# An antibody Fv against a Lachnospiraceae helix-turn-helix protein

The binder covers a surface of helices and connecting loops, where several arginines lie alongside a tyrosine and some aliphatic side chains. This surface belongs to a helix-turn-helix protein from Lachnospiraceae.

Target sequence: MDYPVIDIEGTGIHIRDLIRESGHTVTEVSEYLGTSTSLVYRYIRGEVLPSIDRIVALSVYLEVSIDDIIAVE

Starting Fv: VH: EVQLVQSGAEVKKPGSSVKVSCKASGYTFTNRYISWVRQAPGQGLEWMGVINPKNGNTNYAQKFQGRVTITADESTSTAYMELSSLRSEDTAVYYCARASSIDPYALLYWGQGTLVTVSS VL: NFMLTQPHSVSESPGKTVTISCTRSSGSIGDALVQWYQQRPGSAPTTVIYEDKYRLSGVPDRFSGSIDSSSNSASLTISGLKTEDEADYYCQSADDDLGIGVFGGGTKLTVL

Backbone model:
């Protein structure tokens, strides 16, 4: 059985686009998540996948589904 | 079309102040940060400060802290930069620039520039 | 407290490709997004690349931006050089701790 593989770069692109569509800034997102702006930029670049807790928080803050955030290969 | 139209050139004496305006159009004024950047003759770009027009919050480069004041007037969609205690080395072209939607430091649209000359 | 270092000048012939580097002195290039500005003599800067790799509307696709974490740098690549590309080019990032933008020193591109 093959496991699904998360596309970390695709997820980062989704996050960038969803932030832009929401009208929020990276600074506002980082404040909501309680993280640094550097970490949010790393999510956007696809260098780090957000934790499950942060993906849930993003879905609530940006008013989207978790499926809109995560990209799968 | 996004436009940033700045006030005209000024000649000032040392010790005085200058206030440059930047009228924005083509977008909702409070939805984007505005930064001020200057360029002395023959020199590179130098960041001065930034404002969030939604709440008036600012951040200034340390070099200008105490001499620069950046403000925004939502009713006229206009940002202002005031620089006090002018010296000859403040002679420069002053630019306003509007940020991207997600990053206050990603400057997308620039004003035409305002030459400020400080001479005795 | 970091600097962005660019070559003072670069030159190349029409039709060729040039790459302008932008190296961050301390901390990580990945701590903020990188922009590239073009400034022709006597004119205001215009944005060519923002948020690392995105072209502003109207910028030809022969302009591209990239990040290299291993060398702690960003690059602007211009392929198919035209004489109209002759300008000064500035990279710019942000100092997250100070909450300000940081410009590179600029690169004069000459198209021979």
């Amino acid at each position: 059985m093959d496991y699904p593989v998360i596309d970390i770069e695709g997820t980062g692109i989704h996050i960038r686009d969803l932030i832009r569509e929401s009208g929020h800034t990276v600074t506002e997102v980082s404040e909501y998540l309680g993280t640094s702006t550097s970490l949010v930029y790393r999510y956007i670049r696809g260098e780090v996948l957000p934790s499950i807790d942060r993906i849930v928080a993003l879905s609530v803050y940006l008013e989207v589904s978790i499926d809109d955030i995560i990209a799968v290969e | 079309e996004v436009q940033l139209v700045q006030s005209g050139a000024e000649v000032k004496k040392p010790g005085s102040s200058v206030k440059v305006s930047c009228k924005a159009s083509g977008y909702t004024f409070t939805n984007r940060y505005i930064s001020w950047v200057r360029q002395a003759p023959g020199q590179g770009l130098e960041w001065m400060g930034v404002i969030n027009p939604k709440n008036g919050n600012t951040n200034y480069a340390q070099k200008f802290q105490g001499r620069v004041t950046i403000t925004a007037d939502e009713s006229t969609s206009t940002a202002y930069m005031e620089l006090s205690s002018l010296r000859s080395e403040d002679t420069a072209v002053y630019y306003c620039a509007r940020a991207s939607s997600i990053d206050p430091y990603a400057l997308l649209y620039w004003g035409q520039g305002t030459l400020v000359t400080v001479s005795s | 407290n970091f600097m962005l270092t660019q070559p003072h000048s670069v030159s190349e012939s029409p039709g060729k490709t040039v790459t302008i580097s932008c190296t961050r002195s301390s901390g990580s290039i990945g701590d903020a997004l990188v922009q590239w500005y073009q400034q022709r003599p006597g004119s205001a800067p215009t944005t060519v690349i923002y948020e690392d790799k995105y072209r502003l509307s109207g910028v030809p696709d022969r302009f591209s931006g990239s990040i290299d974490s291993s060398s702690n740098s960003a690059s602007l690549t211009i392929s198919g050089l035209k004489t109209e590309d002759e300008a000064d080019y500035y990279c710019q990032s942000a100092d997250d701790d100070l909450g300000i933008g940081v410009f590179g020193g600029g690169t004069k591109l000459t198209v021979l």

Numbering is sequential along each chain. Binder residues are marked heavy or light, and all others belong to the target.

Initially, heavy Ile102 in CDR-H3 rests against Ile19, Arg20 and Val26, while heavy Asp103, light Ala32 and light Leu33 meet Tyr41. In CDR-L2, light Glu51 pairs with Arg16 and light Asp52 with Arg45.

All structures here are predicted, and every outcome is a computed judgment of the interface, not a measurement. Each variant is built from and compared with the parent, the best design so far.

## CDR-L1 beside Tyr41

What does light L33S do?

It outperforms the starting design in silico and becomes the parent. Serine touches Tyr41 as leucine did. The backbone of light Gly30 gains a hydrogen bond to Arg45, while heavy Asp103 stops packing against Tyr41. A smaller side chain may let CDR-L1 settle closer to the target.

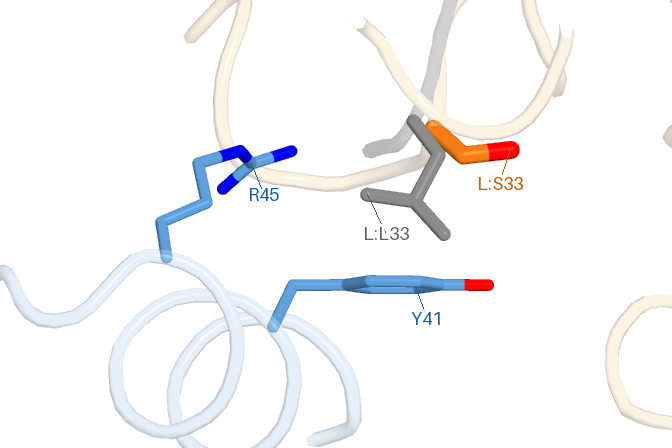
Light L33S beside Tyr41 and Arg45, with the old side chain gray, the new one orange and target residues blue. The close-ups each come from a single predicted structure, whose polar contacts are dashed; the discussion ignores those that don't recur across predictions.

How does light S33Y fare at the same position?

It underperforms by a wide margin in silico, so serine stays. The parent's serine lies against Tyr41, but the variant cannot be placed reliably on the target, leaving its contacts unknown. Crowding by the large ring is a plausible cause.

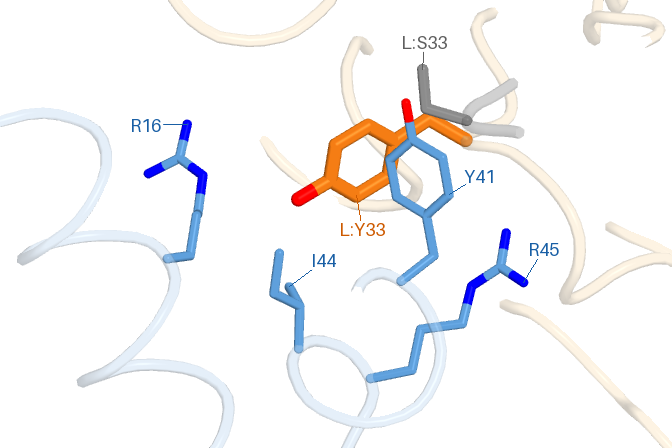
Light S33Y with Arg16, Tyr41, Ile44 and Arg45.

## CDR-H3 and the neighboring light loops

What follows from heavy S100D + I102L?

The pair outperforms the parent in silico, and both replacements carry forward. Heavy Ser100 had no lasting contact, whereas aspartate forms a salt bridge with Arg20. Heavy Leu102 keeps isoleucine's packing and its backbone hydrogen bond with Val26, and also reaches Arg16. Arg20 additionally gains a hydrogen bond with heavy Ser101 and a salt bridge with light Glu51. Charge pairing and leucine's different branching could both help, but this variant cannot separate them.

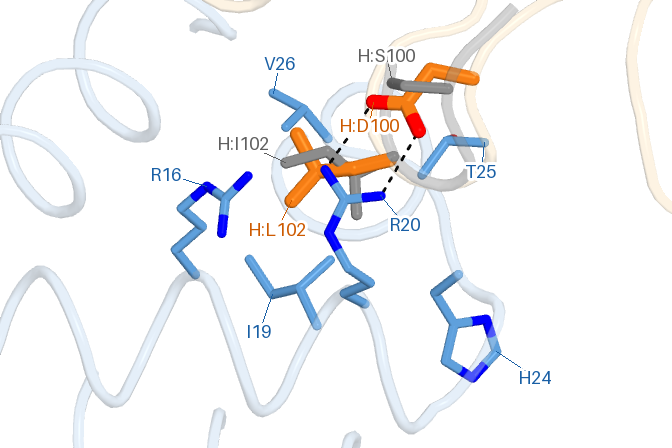
Heavy S100D + I102L with Arg16, Ile19, Arg20 and Val26.

Does light G99S, in CDR-L3, make a difference?

The variant runs about level with the parent in silico and is not kept. Neither glycine nor serine makes sustained contact with the target, so the added hydroxyl appears to have nothing to offer the interface.

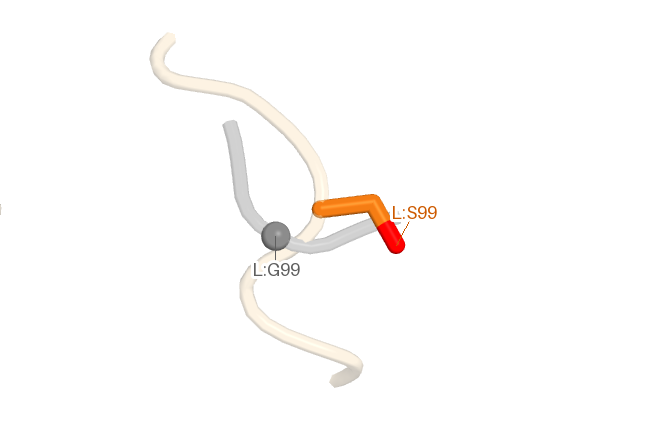
Light G99S, with no target residue near enough to draw.

What happens with light G30R + D31I?

In silico, this variant underperforms badly and is dropped. In the parent, light Gly30 bonds to Arg45 through its backbone, and light Asp31 packs against and hydrogen-bonds to Ser38. No dependable arrangement emerges for the variant. Adding a positive charge and removing a negative one near arginines may be unfavorable, though neither replacement can be blamed alone.

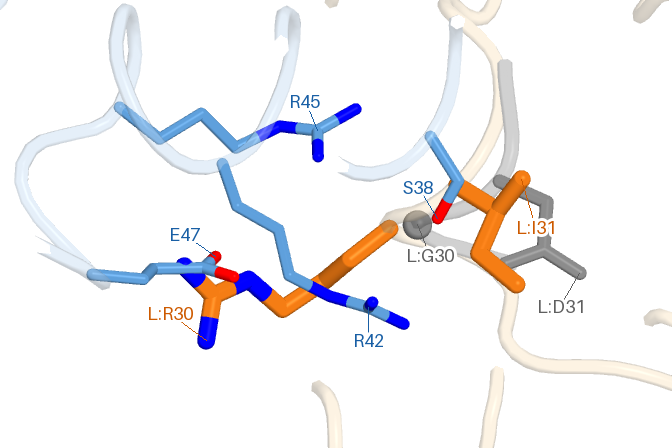
Light G30R + D31I laid onto the parent's pose, with Ser38, Arg42, Arg45 and Glu47.

How does heavy D103S compare with the parent?

It outperforms the parent in silico and takes its place. Serine preserves aspartate's hydrogen bond to Tyr41, while heavy Leu102 gains contact with Ile44 and light Ala32 with Tyr41. The bond evidently needs no charge, and a smaller partner may let its neighbors fit more closely.

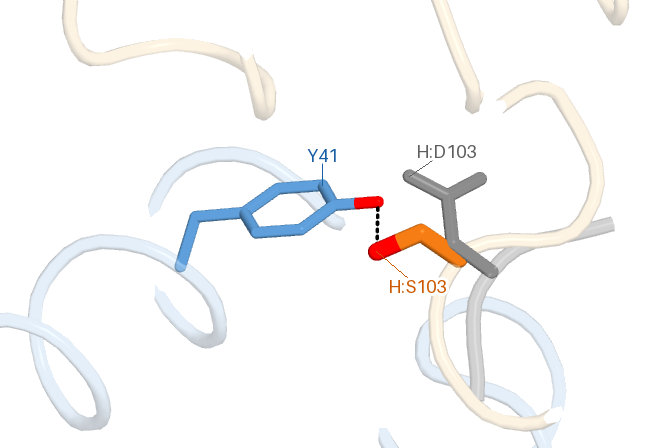
Heavy D103S beside Tyr41.

## Around Tyr41 and the arginines

What does light S33Y do in this new parent?

It again underperforms heavily in silico, and serine is retained. This time tyrosine is modelled against Tyr41, as serine is, but other contacts disappear: heavy Leu102 with Ile44, light framework Ile67 with Arg45, and the salt bridge that light Asp31 makes with Arg42 in this parent. These scattered losses suggest that the ring pushes the surfaces apart.

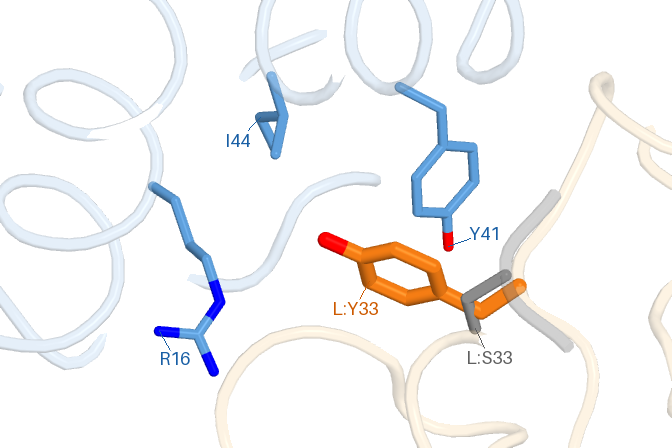
Light S33Y with Arg16, Tyr41 and Ile44.

What is the effect of light Y54E, in CDR-L2?

The variant greatly underperforms in silico and is set aside. Tyrosine lay against Arg16, and glutamate instead forms salt bridges with Arg16 and Arg20. However, heavy Leu102 loses Ile44, heavy Ser103 loses its bond to Tyr41, and light Asp31 loses Arg42. A ring offers a broad surface to an arginine side chain, and the new charge pairs apparently cannot make up for what is lost.

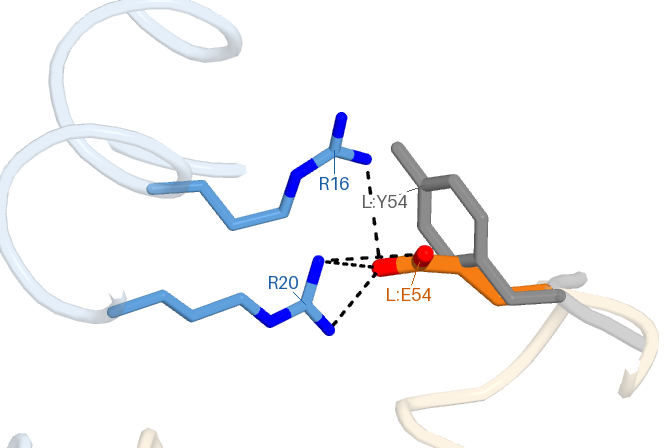
Light Y54E with Arg16 and Arg20.

Where does light S28G leave the design?

It roughly matches the parent in silico and is not adopted. Serine only grazes Arg42, and glycine has no consistent contact. The light Asp31 bridge to Arg42 and the light Ala32 contact with Tyr41 both lapse, suggesting that neither is essential.

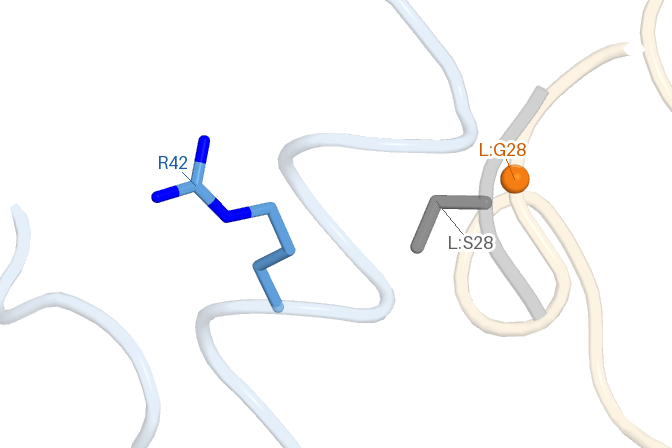
Light S28G near Arg42.

How does heavy S101D turn out?

It underperforms sharply in silico, leaving the parent in place. Serine brushes Arg20, His24 and Thr25, whereas aspartate packs against Arg20 and forms a salt bridge with it. Heavy Asp100 loses its own bridge to that arginine, heavy Leu102 loses Ile44, and light Asp31 loses Arg42. The adjacent acids may compete for one partner and shift the loop.

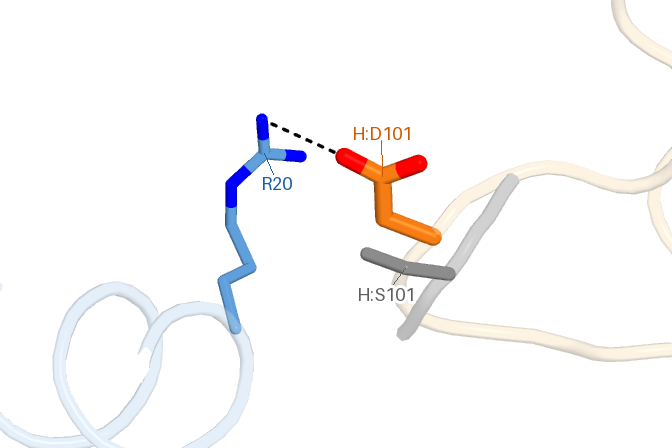
Heavy S101D beside Arg20.

What comes of heavy S103D + light S33F?

Together they underperform by a large margin in silico, and neither is kept. Aspartate retains the hydrogen bond to Tyr41 and adds packing, while phenylalanine touches Ile44 as well as Tyr41. Heavy Leu102, though, loses Arg16 and Ile44, so the ring may be displacing it. The result agrees with the earlier preference for serine at both positions, without showing each replacement's share.

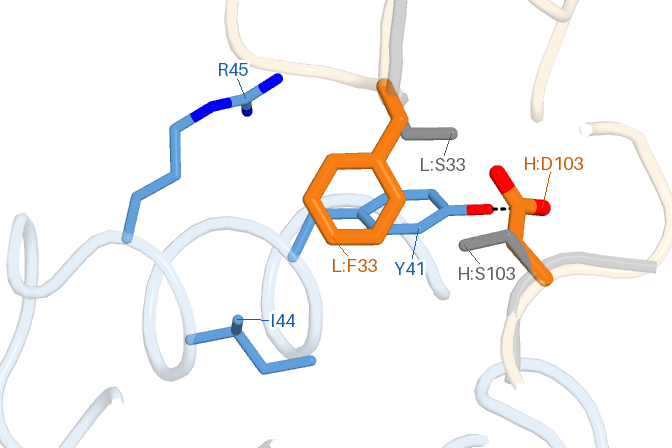
Heavy S103D + light S33F with Tyr41, Ile44 and Arg45.

What does heavy S101T change?

Performance in silico is about the same, and the parent stays. Threonine trades serine's glancing contacts for packing against Gly23, while heavy Leu102 loses Arg16 and light Ala32 loses Tyr41. This position seems to accept a small neutral side chain more readily than an acid.

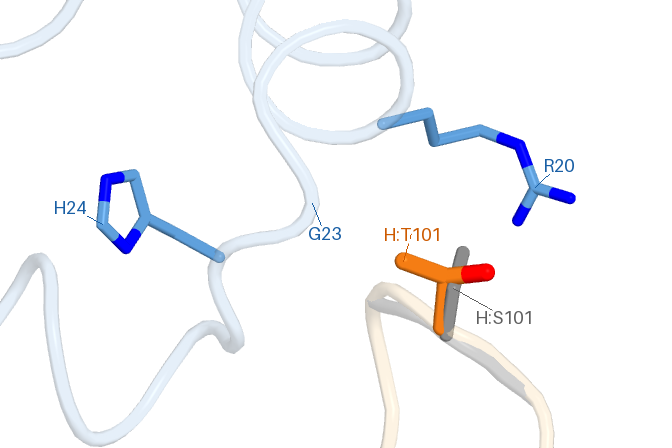
Heavy S101T with Arg20, Gly23 and His24.

How does light S28H + Y54K perform?

It strongly underperforms the parent in silico and is discarded. Histidine gives up serine's faint contact with Arg42, and lysine puts a positive charge beside Arg16, where tyrosine packed. Light Asp31, light Ser33 and light Ile67 lose their contacts with Arg42, Tyr41 and Arg45, respectively. Repulsion may contribute, but since glutamate also fares poorly at light position 54, losing the ring is the more general explanation. A cost from histidine cannot be excluded.

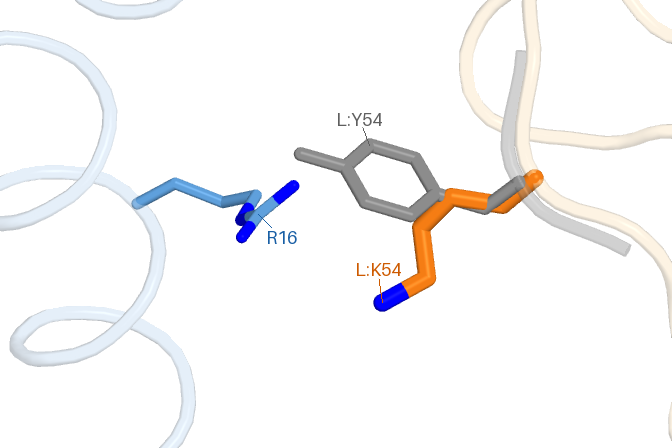
Light Y54K beside Arg16.

What results from heavy L102I + light D97S?

This combination underperforms severely in silico and is not carried forward. Isoleucine retains Ile19, Arg20 and Val26, including the backbone bond, but misses Arg16 and Ile44. In CDR-L3, light Asp97 packed against Thr37 and hydrogen-bonded to its side chain and backbone, whereas serine has no lasting contact. Light Ala32 also leaves Tyr41. Separate patches lose contacts at once, so either replacement or both could be responsible.

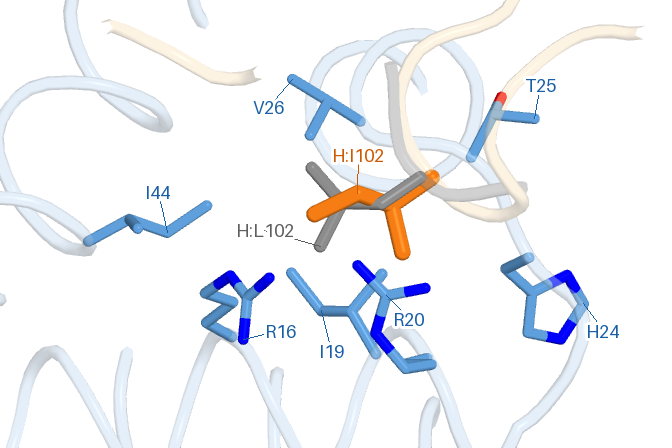
Heavy L102I with Arg16, Ile19, Arg20, Val26 and Ile44.

How does the design respond to light E51Y?

It underperforms markedly in silico, so glutamate stays. The parent's carboxylate bridges both Arg16 and Arg20, which a neutral tyrosine cannot do. Lost charge pairing or added bulk may be the cause, but the variant's placement is too uncertain to tell.

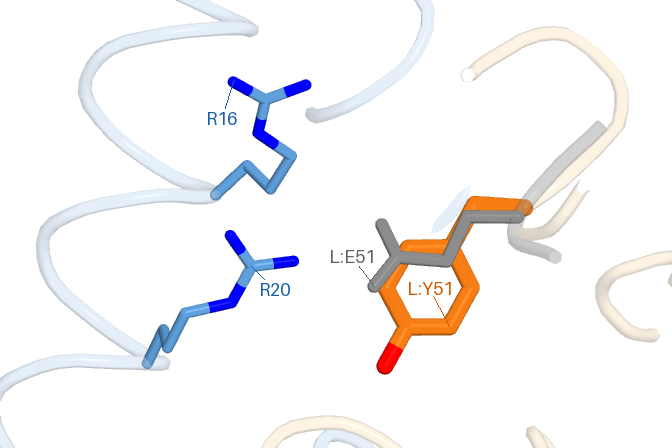
Light E51Y with Arg16 and Arg20.

What about light A32I, in CDR-L1?

In silico it underperforms by a long way, and alanine is kept. Alanine sits against Tyr41, yet the larger isoleucine only skims Thr37 and Tyr41. Heavy Leu102 loses Arg16 and Arg20, and light Asp31 loses Arg42. The branched side chain probably fits poorly in a space that suits a methyl group.

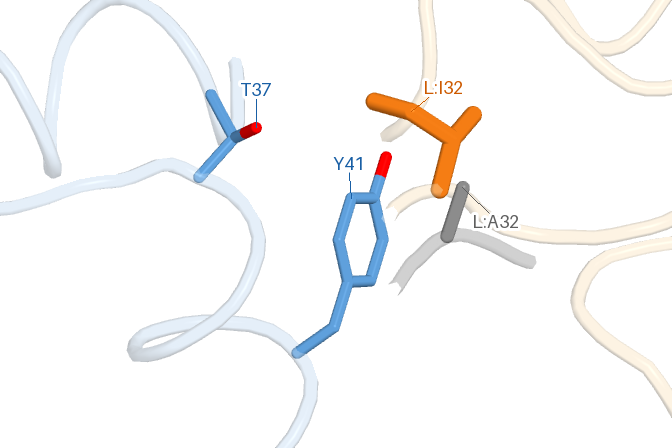
Light A32I with Thr37 and Tyr41.

## The whole interface

The best design overall combines heavy S100D + I102L + D103S with light L33S. It far outperforms the starting design in silico, and its interface is predicted with confidence.

Final Fv: VH: EVQLVQSGAEVKKPGSSVKVSCKASGYTFTNRYISWVRQAPGQGLEWMGVINPKNGNTNYAQKFQGRVTITADESTSTAYMELSSLRSEDTAVYYCARADSLSPYALLYWGQGTLVTVSS VL: NFMLTQPHSVSESPGKTVTISCTRSSGSIGDASVQWYQQRPGSAPTTVIYEDKYRLSGVPDRFSGSIDSSSNSASLTISGLKTEDEADYYCQSADDDLGIGVFGGGTKLTVL

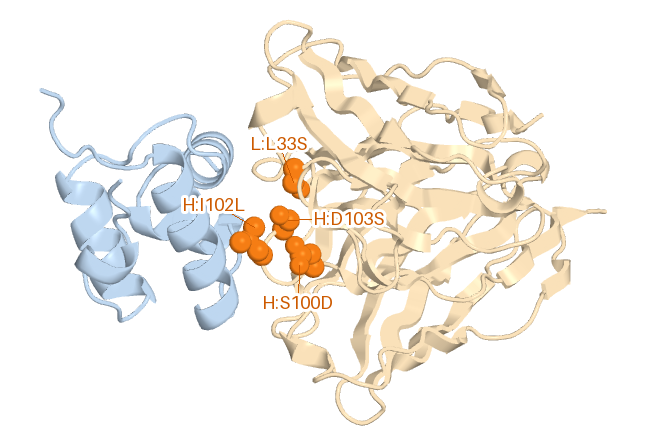
The final complex, with the target pale blue, the binder pale orange and side chains that differ from the start as orange spheres.

The predictions favor a hydrophobic anchor supported by well-placed acids. Leucine at heavy 102 spans Arg16, Ile19, Arg20, Val26 and Ile44, with a backbone bond to Val26. Heavy Asp100 pairs with Arg20, light Glu51 with Arg16 and Arg20, and light Asp52 with Arg45. Light Asp31 meets Ser38 and Arg42, and light Asp96 and light Asp97 meet Thr37. Of these acids, only light Glu51 is tested on its own.

Around Tyr41, the predictions favor small side chains: alanine at light 32, serine at light 33 and a hydrogen-bonding serine at heavy 103. Against Arg16, they favor the aromatic ring of light Tyr54. They disfavor bulk at light 32 or 33, tyrosine at light 51, and an acid at light 54 or heavy 101, and they suggest caution with positive charges near the arginines. Even on this arginine-rich surface, a new salt bridge is expected to help only when the surrounding contacts survive.